# Nanobody mutations against a DUF7344 protein

The target is a DUF7344 domain-containing protein from Haladaptatus.

Target sequence: MPTLDNIDTPAPSVIFSTLASSRRRLVLRQLIEHGPSLTVPTLAERIADQQSDTDQRRVFAQLHHSHLPKLEDSGIVRIEGDCVTLEEHADAIEPYLLLAERYDSMHEK

Starting nanobody, numbered sequentially like the target: QVQLVESGGGLVQAGGSLRLSCAASGFTISKKLAAWYRQAPGKEREWVAAIFGKSNYPKYADSVKGRFTISRDNAKNTVYLQMNSLKPEDTAVYYCYVGDYKEYWGQGTQVTVSA

A model of the two together, with the target as the first chain:
Amino acid sequence: MPTLDNIDTPAPSVIFSTLASSRRRLVLRQLIEHGPSLTVPTLAERIADQQSDTDQRRVFAQLHHSHLPKLEDSGIVRIEGDCVTLEEHADAIEPYLLLAERYDSMHEK
Amino acid sequence: QVQLVESGGGLVQAGGSLRLSCAASGFTISKKLAAWYRQAPGKEREWVAAIFGKSNYPKYADSVKGRFTISRDNAKNTVYLQMNSLKPEDTAVYYCYVGDYKEYWGQGTQVTVSA
């Protein structure tokens, strides 16, 4: 059976769905740049700071109930207790993430 | 009870090498993600390197690629960080990390790189 380290490319709909949320894009950037395993509280704190959303509890709830399960269902992260870990070779999504981030900066206020 | 103990830090001249060790007890590391972080005075802790539990696939922060090598010895239940071509900017306390059901951190070992 194939493993996650195979070169299987996610379907375009999976890629688009995963990257559709700025919150999920920030989660992925955090894991790529700051360590492939971070806790949900740490992610919530950093995302709240970056998006000028001072309510870390609301960010935590959104991550826990929506964004992280979607990332896990896509096979991009694994969740064990408090720890969110980037899957092996999941950086294959990074070129798509870079494009989406470039588009974000074009639309900054 | 999980315990992580780092060793191998010290003072070294720029261009030199050090090998850090992180001995785990209370669980086996062979299937866990293990990593090294570092924290310089007045700075946030930053990720340095990780080794995935399933495949032993390594990942590195850009600032250390080509100079540092993470490895694991399952028989000794130990993770290593080989640090070559050290720079003064590598001066920090280095922490061993394991992401399992919860986070586990070692006590840290000081690495000081003099010019």

All structures and binding effects here come from computational prediction, not laboratory measurement.

## L to V at position 33

The binder's L33, in CDR1, rests against target P36. Shortening it to valine makes a far poorer predicted binder, with no reliable placement on the target. Leucine's extra reach may be needed to meet the proline ring.

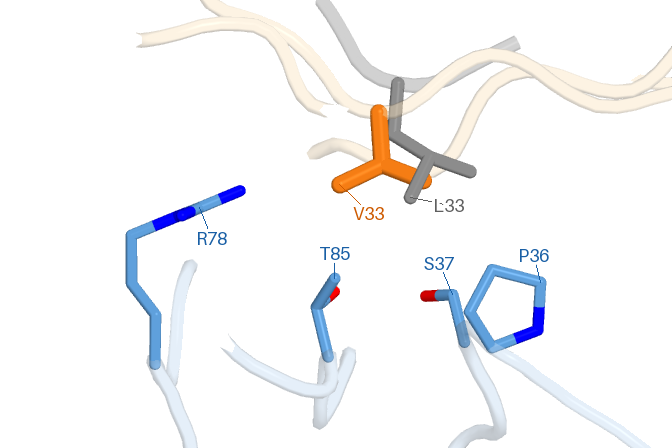
L33V beside target P36 and S37, with the old side chain gray, the new one orange and target residues blue. Here and below, any dashes link polar atoms that lie close in one sampled model; the description keeps to bonds found in a majority of the models.

## D to K at position 100

D100 in CDR3 sits near another negative charge, target E80. With lysine there, predicted affinity decreases sharply. The complex has no dependable pose, so it is unclear why a seemingly sensible charge reversal fares so badly.

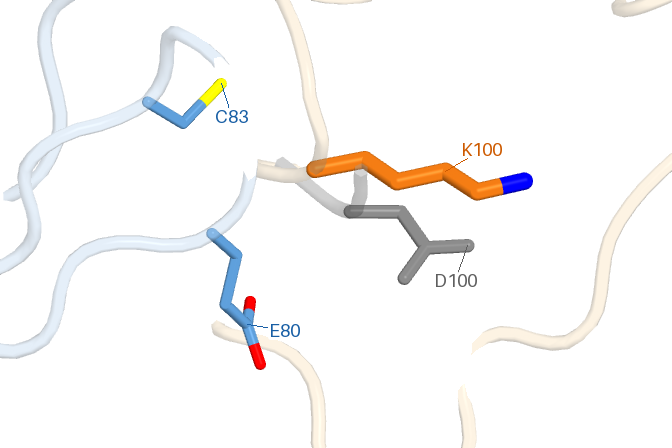
D100K with target E80 and C83.

## S to N at position 55

In CDR2, S55 hydrogen-bonds to target E88. Asparagine is computed to be strongly unfavorable, and the docking becomes uncertain. An amide can also donate a hydrogen bond, but perhaps only the short hydroxyl fits here.

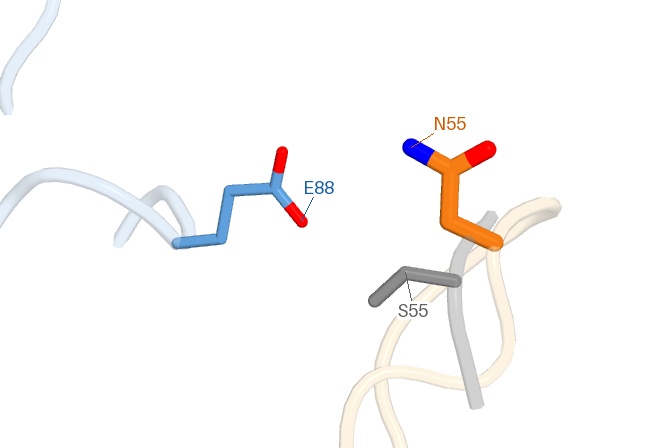
S55N next to target E88.

## F to D at position 52

The ring of CDR2's F52 lies against target L86, E87 and E88. Computed binding goes down steeply with aspartate, and no convincing pose emerges. Losing the ring while adding negative charge near two glutamates is a likely cause.

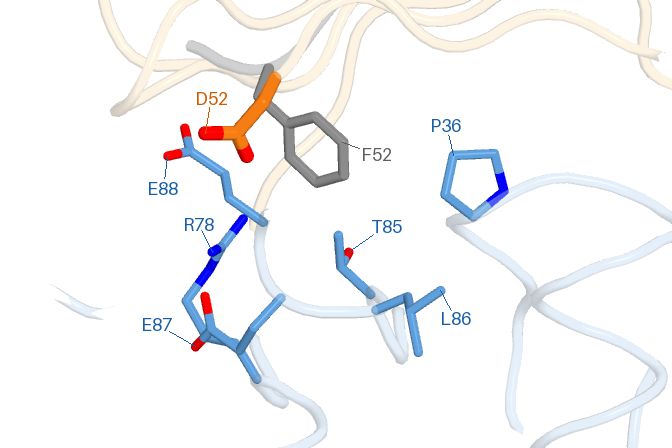
F52D near target L86, E87 and E88, overlaid on the earlier pose.

## G to K at position 99

G99 in CDR3 only grazes target S37, E80 and C83. The lysine variant is a much poorer predicted binder and lacks a settled pose. There may be no room for such a long side chain.

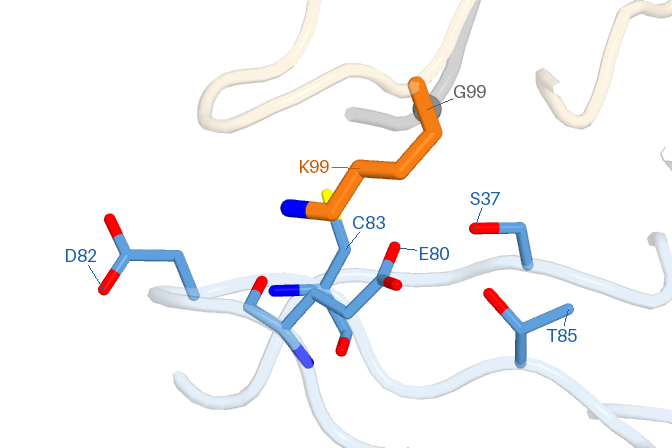
G99K among target S37, E80 and C83, overlaid on the earlier pose.

## Y to E at position 57

Y57 in CDR2 has no consistent target contact so far. Even so, glutamate decreases predicted affinity and leaves the placement uncertain. No lost contact explains this, though the acidic patch nearby may repel it.

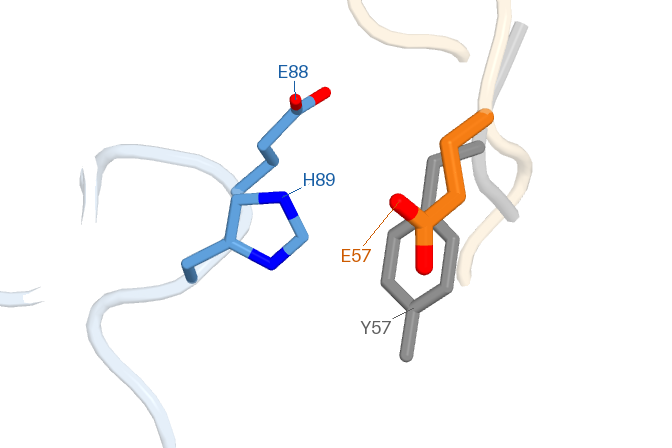
Y57E near target E88 and H89.

## F to H at position 52, K to Y at 54, Y to V at 101

Binder F52 covers target L86 through E88, K54 brushes E88, and Y101 leans on G81 while hydrogen-bonding to D82, backbone to backbone. Together the mutations are computed to be very unfavorable. With no trustworthy pose, none can be singled out.

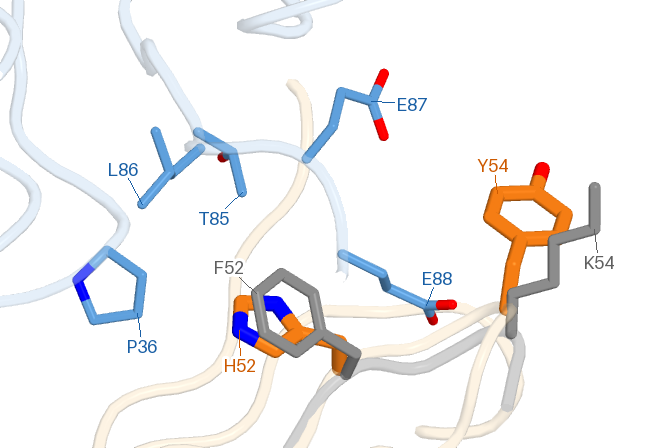
F52H and K54Y near target L86, E87 and E88, overlaid on the earlier pose.

## G to A at position 99

This mutation adds a methyl group where the binder's glycine skims target S37, E80 and C83. Predicted affinity increases greatly, and the variant becomes the incumbent, the best design so far.

A99 nestles against target C83. Elsewhere, binder Y57 gains a hydrogen bond to target D91, D100 no longer sits close to E80, and Y101 loses its packing with G81. The methyl probably fills a space too small for lysine, and may also steady the loop.

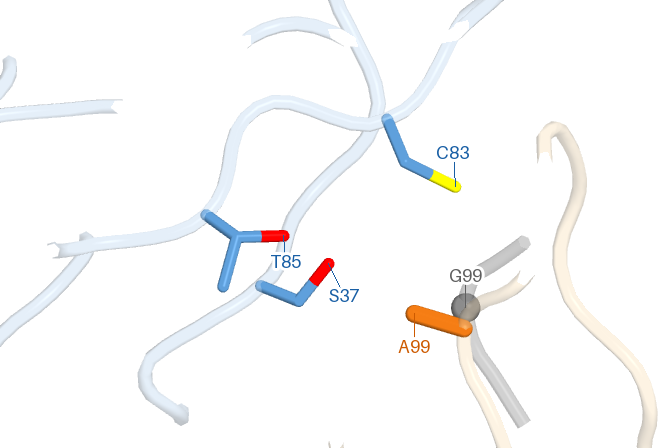
G99A with target S37, C83 and T85.

## K to Y at position 59

CDR2's K59 forms a salt bridge with target D91. Tyrosine sends computed binding far down, without a credible pose. A neutral ring cannot replace the charge pair, which probably helps anchor the binder.

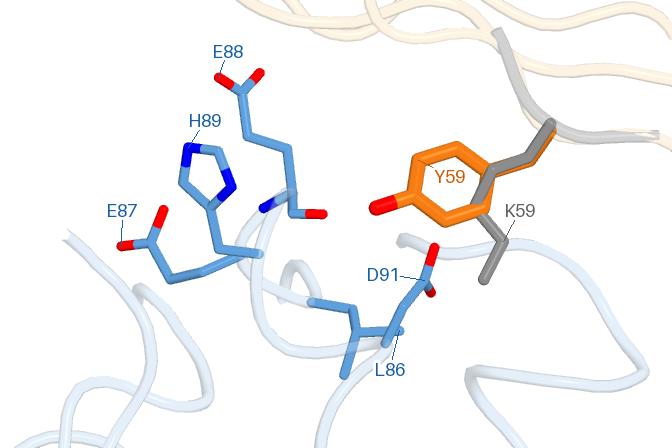
K59Y near target E88 and D91, overlaid on the earlier pose.

## F to N at position 52, Y to H at 57, A to S at 99

In the incumbent, F52 touches target P36, E87 and E88, Y57 lies on E88 and bonds to D91, and A99 meets C83. The variant is a poorer predicted binder.

It docks differently: S99 hydrogen-bonds to target D82, while N52 and H57 make no lasting contact. Losing two large rings may release the original pose, but the three effects cannot be separated.

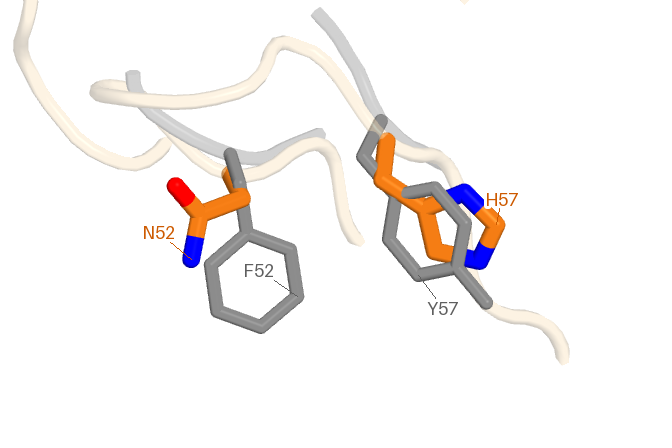
F52N and Y57H, with the old binder overlaid on the new pose and no target residue close enough to draw.

## F to Y at position 52

Tyrosine adds a hydroxyl to the binder ring that touches target P36, E87 and E88. Computed binding goes up, and Y52 joins A99 in the incumbent.

The ring packs along target L86 through E88 and now hydrogen-bonds to the L86 backbone, although binder L33 loses a contact with T85. The gain likely comes from adding a polar anchor while keeping the aromatic surface.

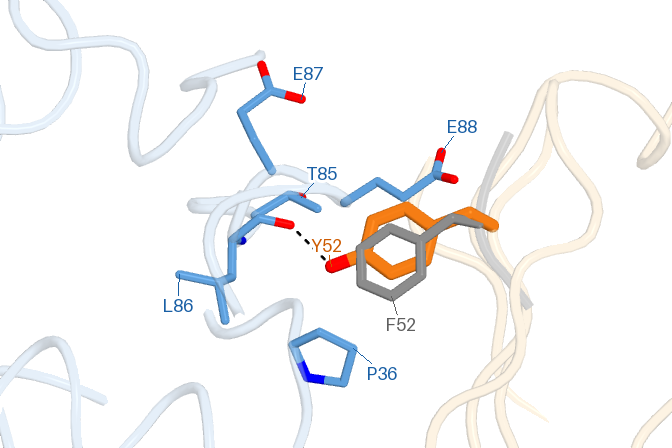
F52Y beside target P36, L86, E87 and E88.

## L to F at position 33, Y to I at 57, Y to I at 97

Binder L33 contacts target P36, Y57 engages E88 and D91, and CDR3's Y97 packs against S37 and bonds to its backbone. Predicted affinity decreases drastically, and no reliable pose remains. Removing two hydrogen-bonding rings could be responsible, as could crowding at P36.

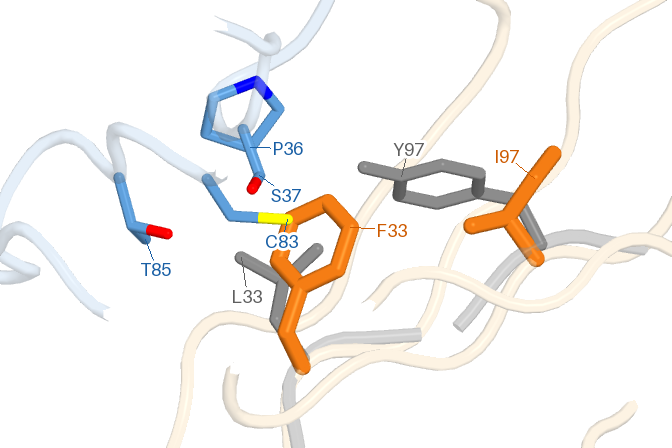
L33F and Y97I near target P36 and S37, overlaid on the earlier pose.

## G to P at position 53, P to T at 58, Y to G at 101

Neither G53 nor P58 in CDR2 steadily touches the target, while Y101 lies against target E80 and G81 and shares a backbone hydrogen bond with D82. The combination is computed to be favorable, and all three mutations enter the incumbent.

P53 and T58 make no steady contact either. G101 keeps the backbone bond, which needs no side chain, and binder Y57 gains packing against target D91. Altered loop shapes might help, but no single mutation can take credit.

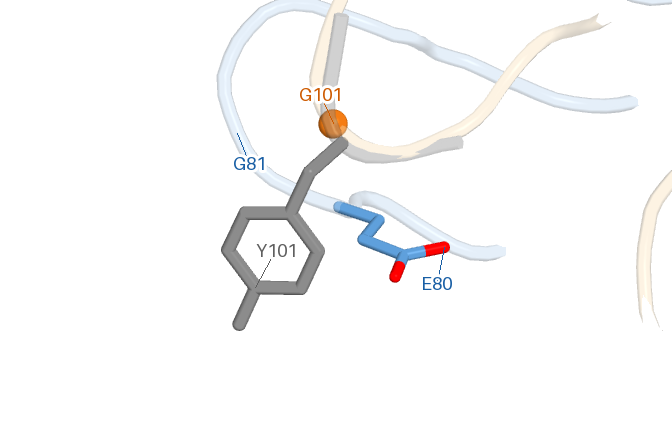
Y101G beside target E80 and G81.

## E to Y at position 103

E103 in CDR3 rests on target T39. Tyrosine gives a much poorer predicted binder. It still touches T39, so the contacts leave the drop unexplained.

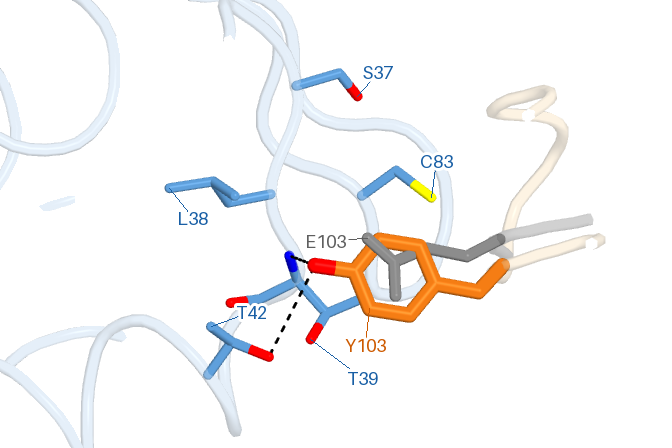
E103Y near target S37, L38 and T39.

## Y to F at position 57, D to P at 100, G to L at 101

Binder Y57 touches target E88 and bonds to D91, D100 has no regular partner, and G101 holds the backbone bond to D82. Computed binding goes down a long way.

F57 keeps only E88, and L101 loses D82. Binder Y37 and Y97 lose their bonds to the target backbone, and E103 leaves T39. P100 now meets target E80 and C83, and K102 touches T39 and forms a salt bridge with D82, but these gains apparently cannot offset the lost hydrogen bonds.

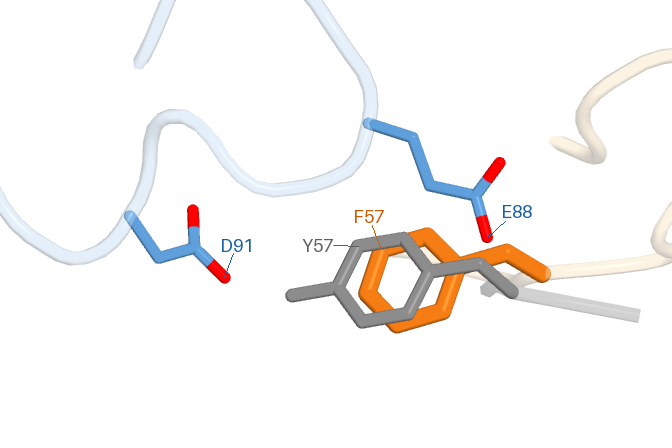
Y57F with target E88 and D91.

## Y to R at position 97

The binder's Y97 packs against target S37, hydrogen-bonding to both its backbone and side chain. With arginine, predicted affinity is essentially unchanged, and the incumbent stays.

R97 keeps only the backbone bond, while binder L33 picks up target S37 and K59 picks up P36. The retained bond may matter most, or the new contacts may compensate.

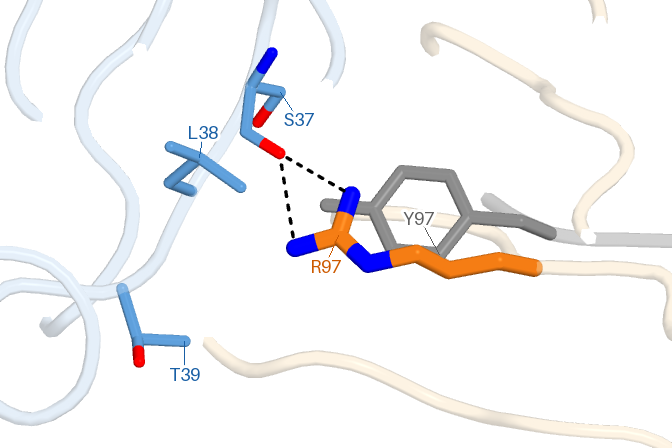
Y97R beside target S37, L38 and T39.

## S to Y at position 55, K to W at 102, E to I at 103

Binder S55 bonds to target E88, K102 lightly touches C83, and E103 sits on T39. This set is computed to be highly unfavorable.

I103 contacts target T39 and C83, but Y55 and W102 find no steady partner. G101's bond to D82 and Y57's packing on D91 also vanish. The added bulk may unseat both loops, though individual effects are unknown.

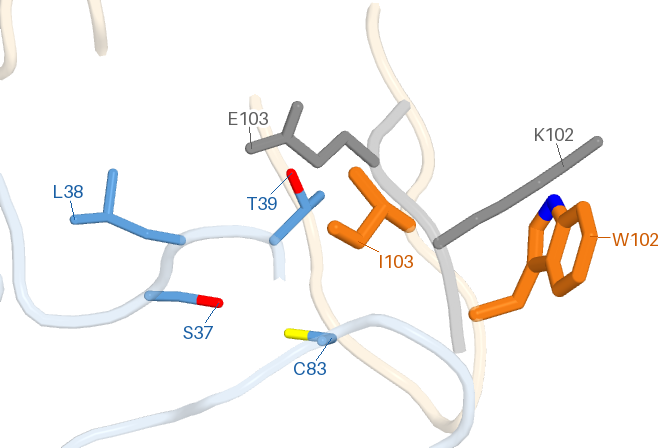
E103I and K102W near target T39 and C83.

## Y to N at position 52, Y to F at 57, Y to F at 97

These binder tyrosines hydrogen-bond to target L86, D91 and S37, respectively. Replacing them decreases predicted affinity severely and leaves no dependable pose. The lost hydroxyls are a plausible cause, but position 52 also loses its ring.

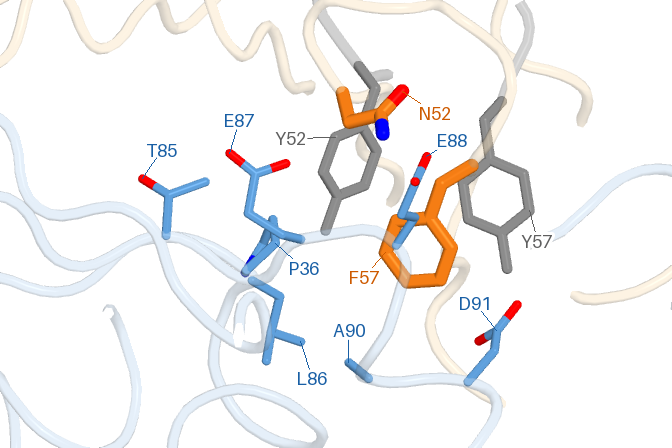
Y57F and Y52N near target L86, E88 and D91.

## What this target wants

The best design is a far better predicted binder than the start, with a confidently modelled interface. It carries F to Y at position 52, G to P at 53, P to T at 58, G to A at 99 and Y to G at 101.

Final sequence: QVQLVESGGGLVQAGGSLRLSCAASGFTISKKLAAWYRQAPGKEREWVAAIYPKSNYTKYADSVKGRFTISRDNAKNTVYLQMNSLKPEDTAVYYCYVADGKEYWGQGTQVTVSA

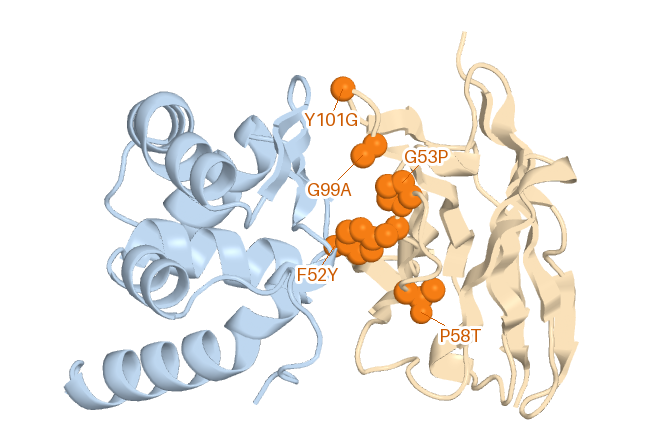
The final complex, with the target pale blue, the binder pale orange and mutated side chains as orange spheres.

The predictions favor hydrophobic cover for target P36, supplied by binder L33, W47, A50 and Y52, with framework Y37 bonding to the H34 backbone nearby. Along the target's L86 to D91 stretch, they favor an aromatic ring with a hydroxyl at binder position 52, a small hydrogen-bond donor at 55, tyrosine at 57 and a positive charge at 59.

In CDR3, the predictions prefer alanine at 99 to glycine or lysine. Position 97 accepts tyrosine or arginine, both bonding to the target's S37 backbone. Glycine suffices at 101 for the backbone bond to D82, and glutamate outperforms tyrosine at 103, against T39.

The predictions argue against acidic residues at binder positions 52 and 57, shortening L33, enlarging S55 and giving up K59's salt bridge. They also caution against designing by charge alone: lysine at 100 looks like a natural partner for target E80, yet computed binding goes down sharply.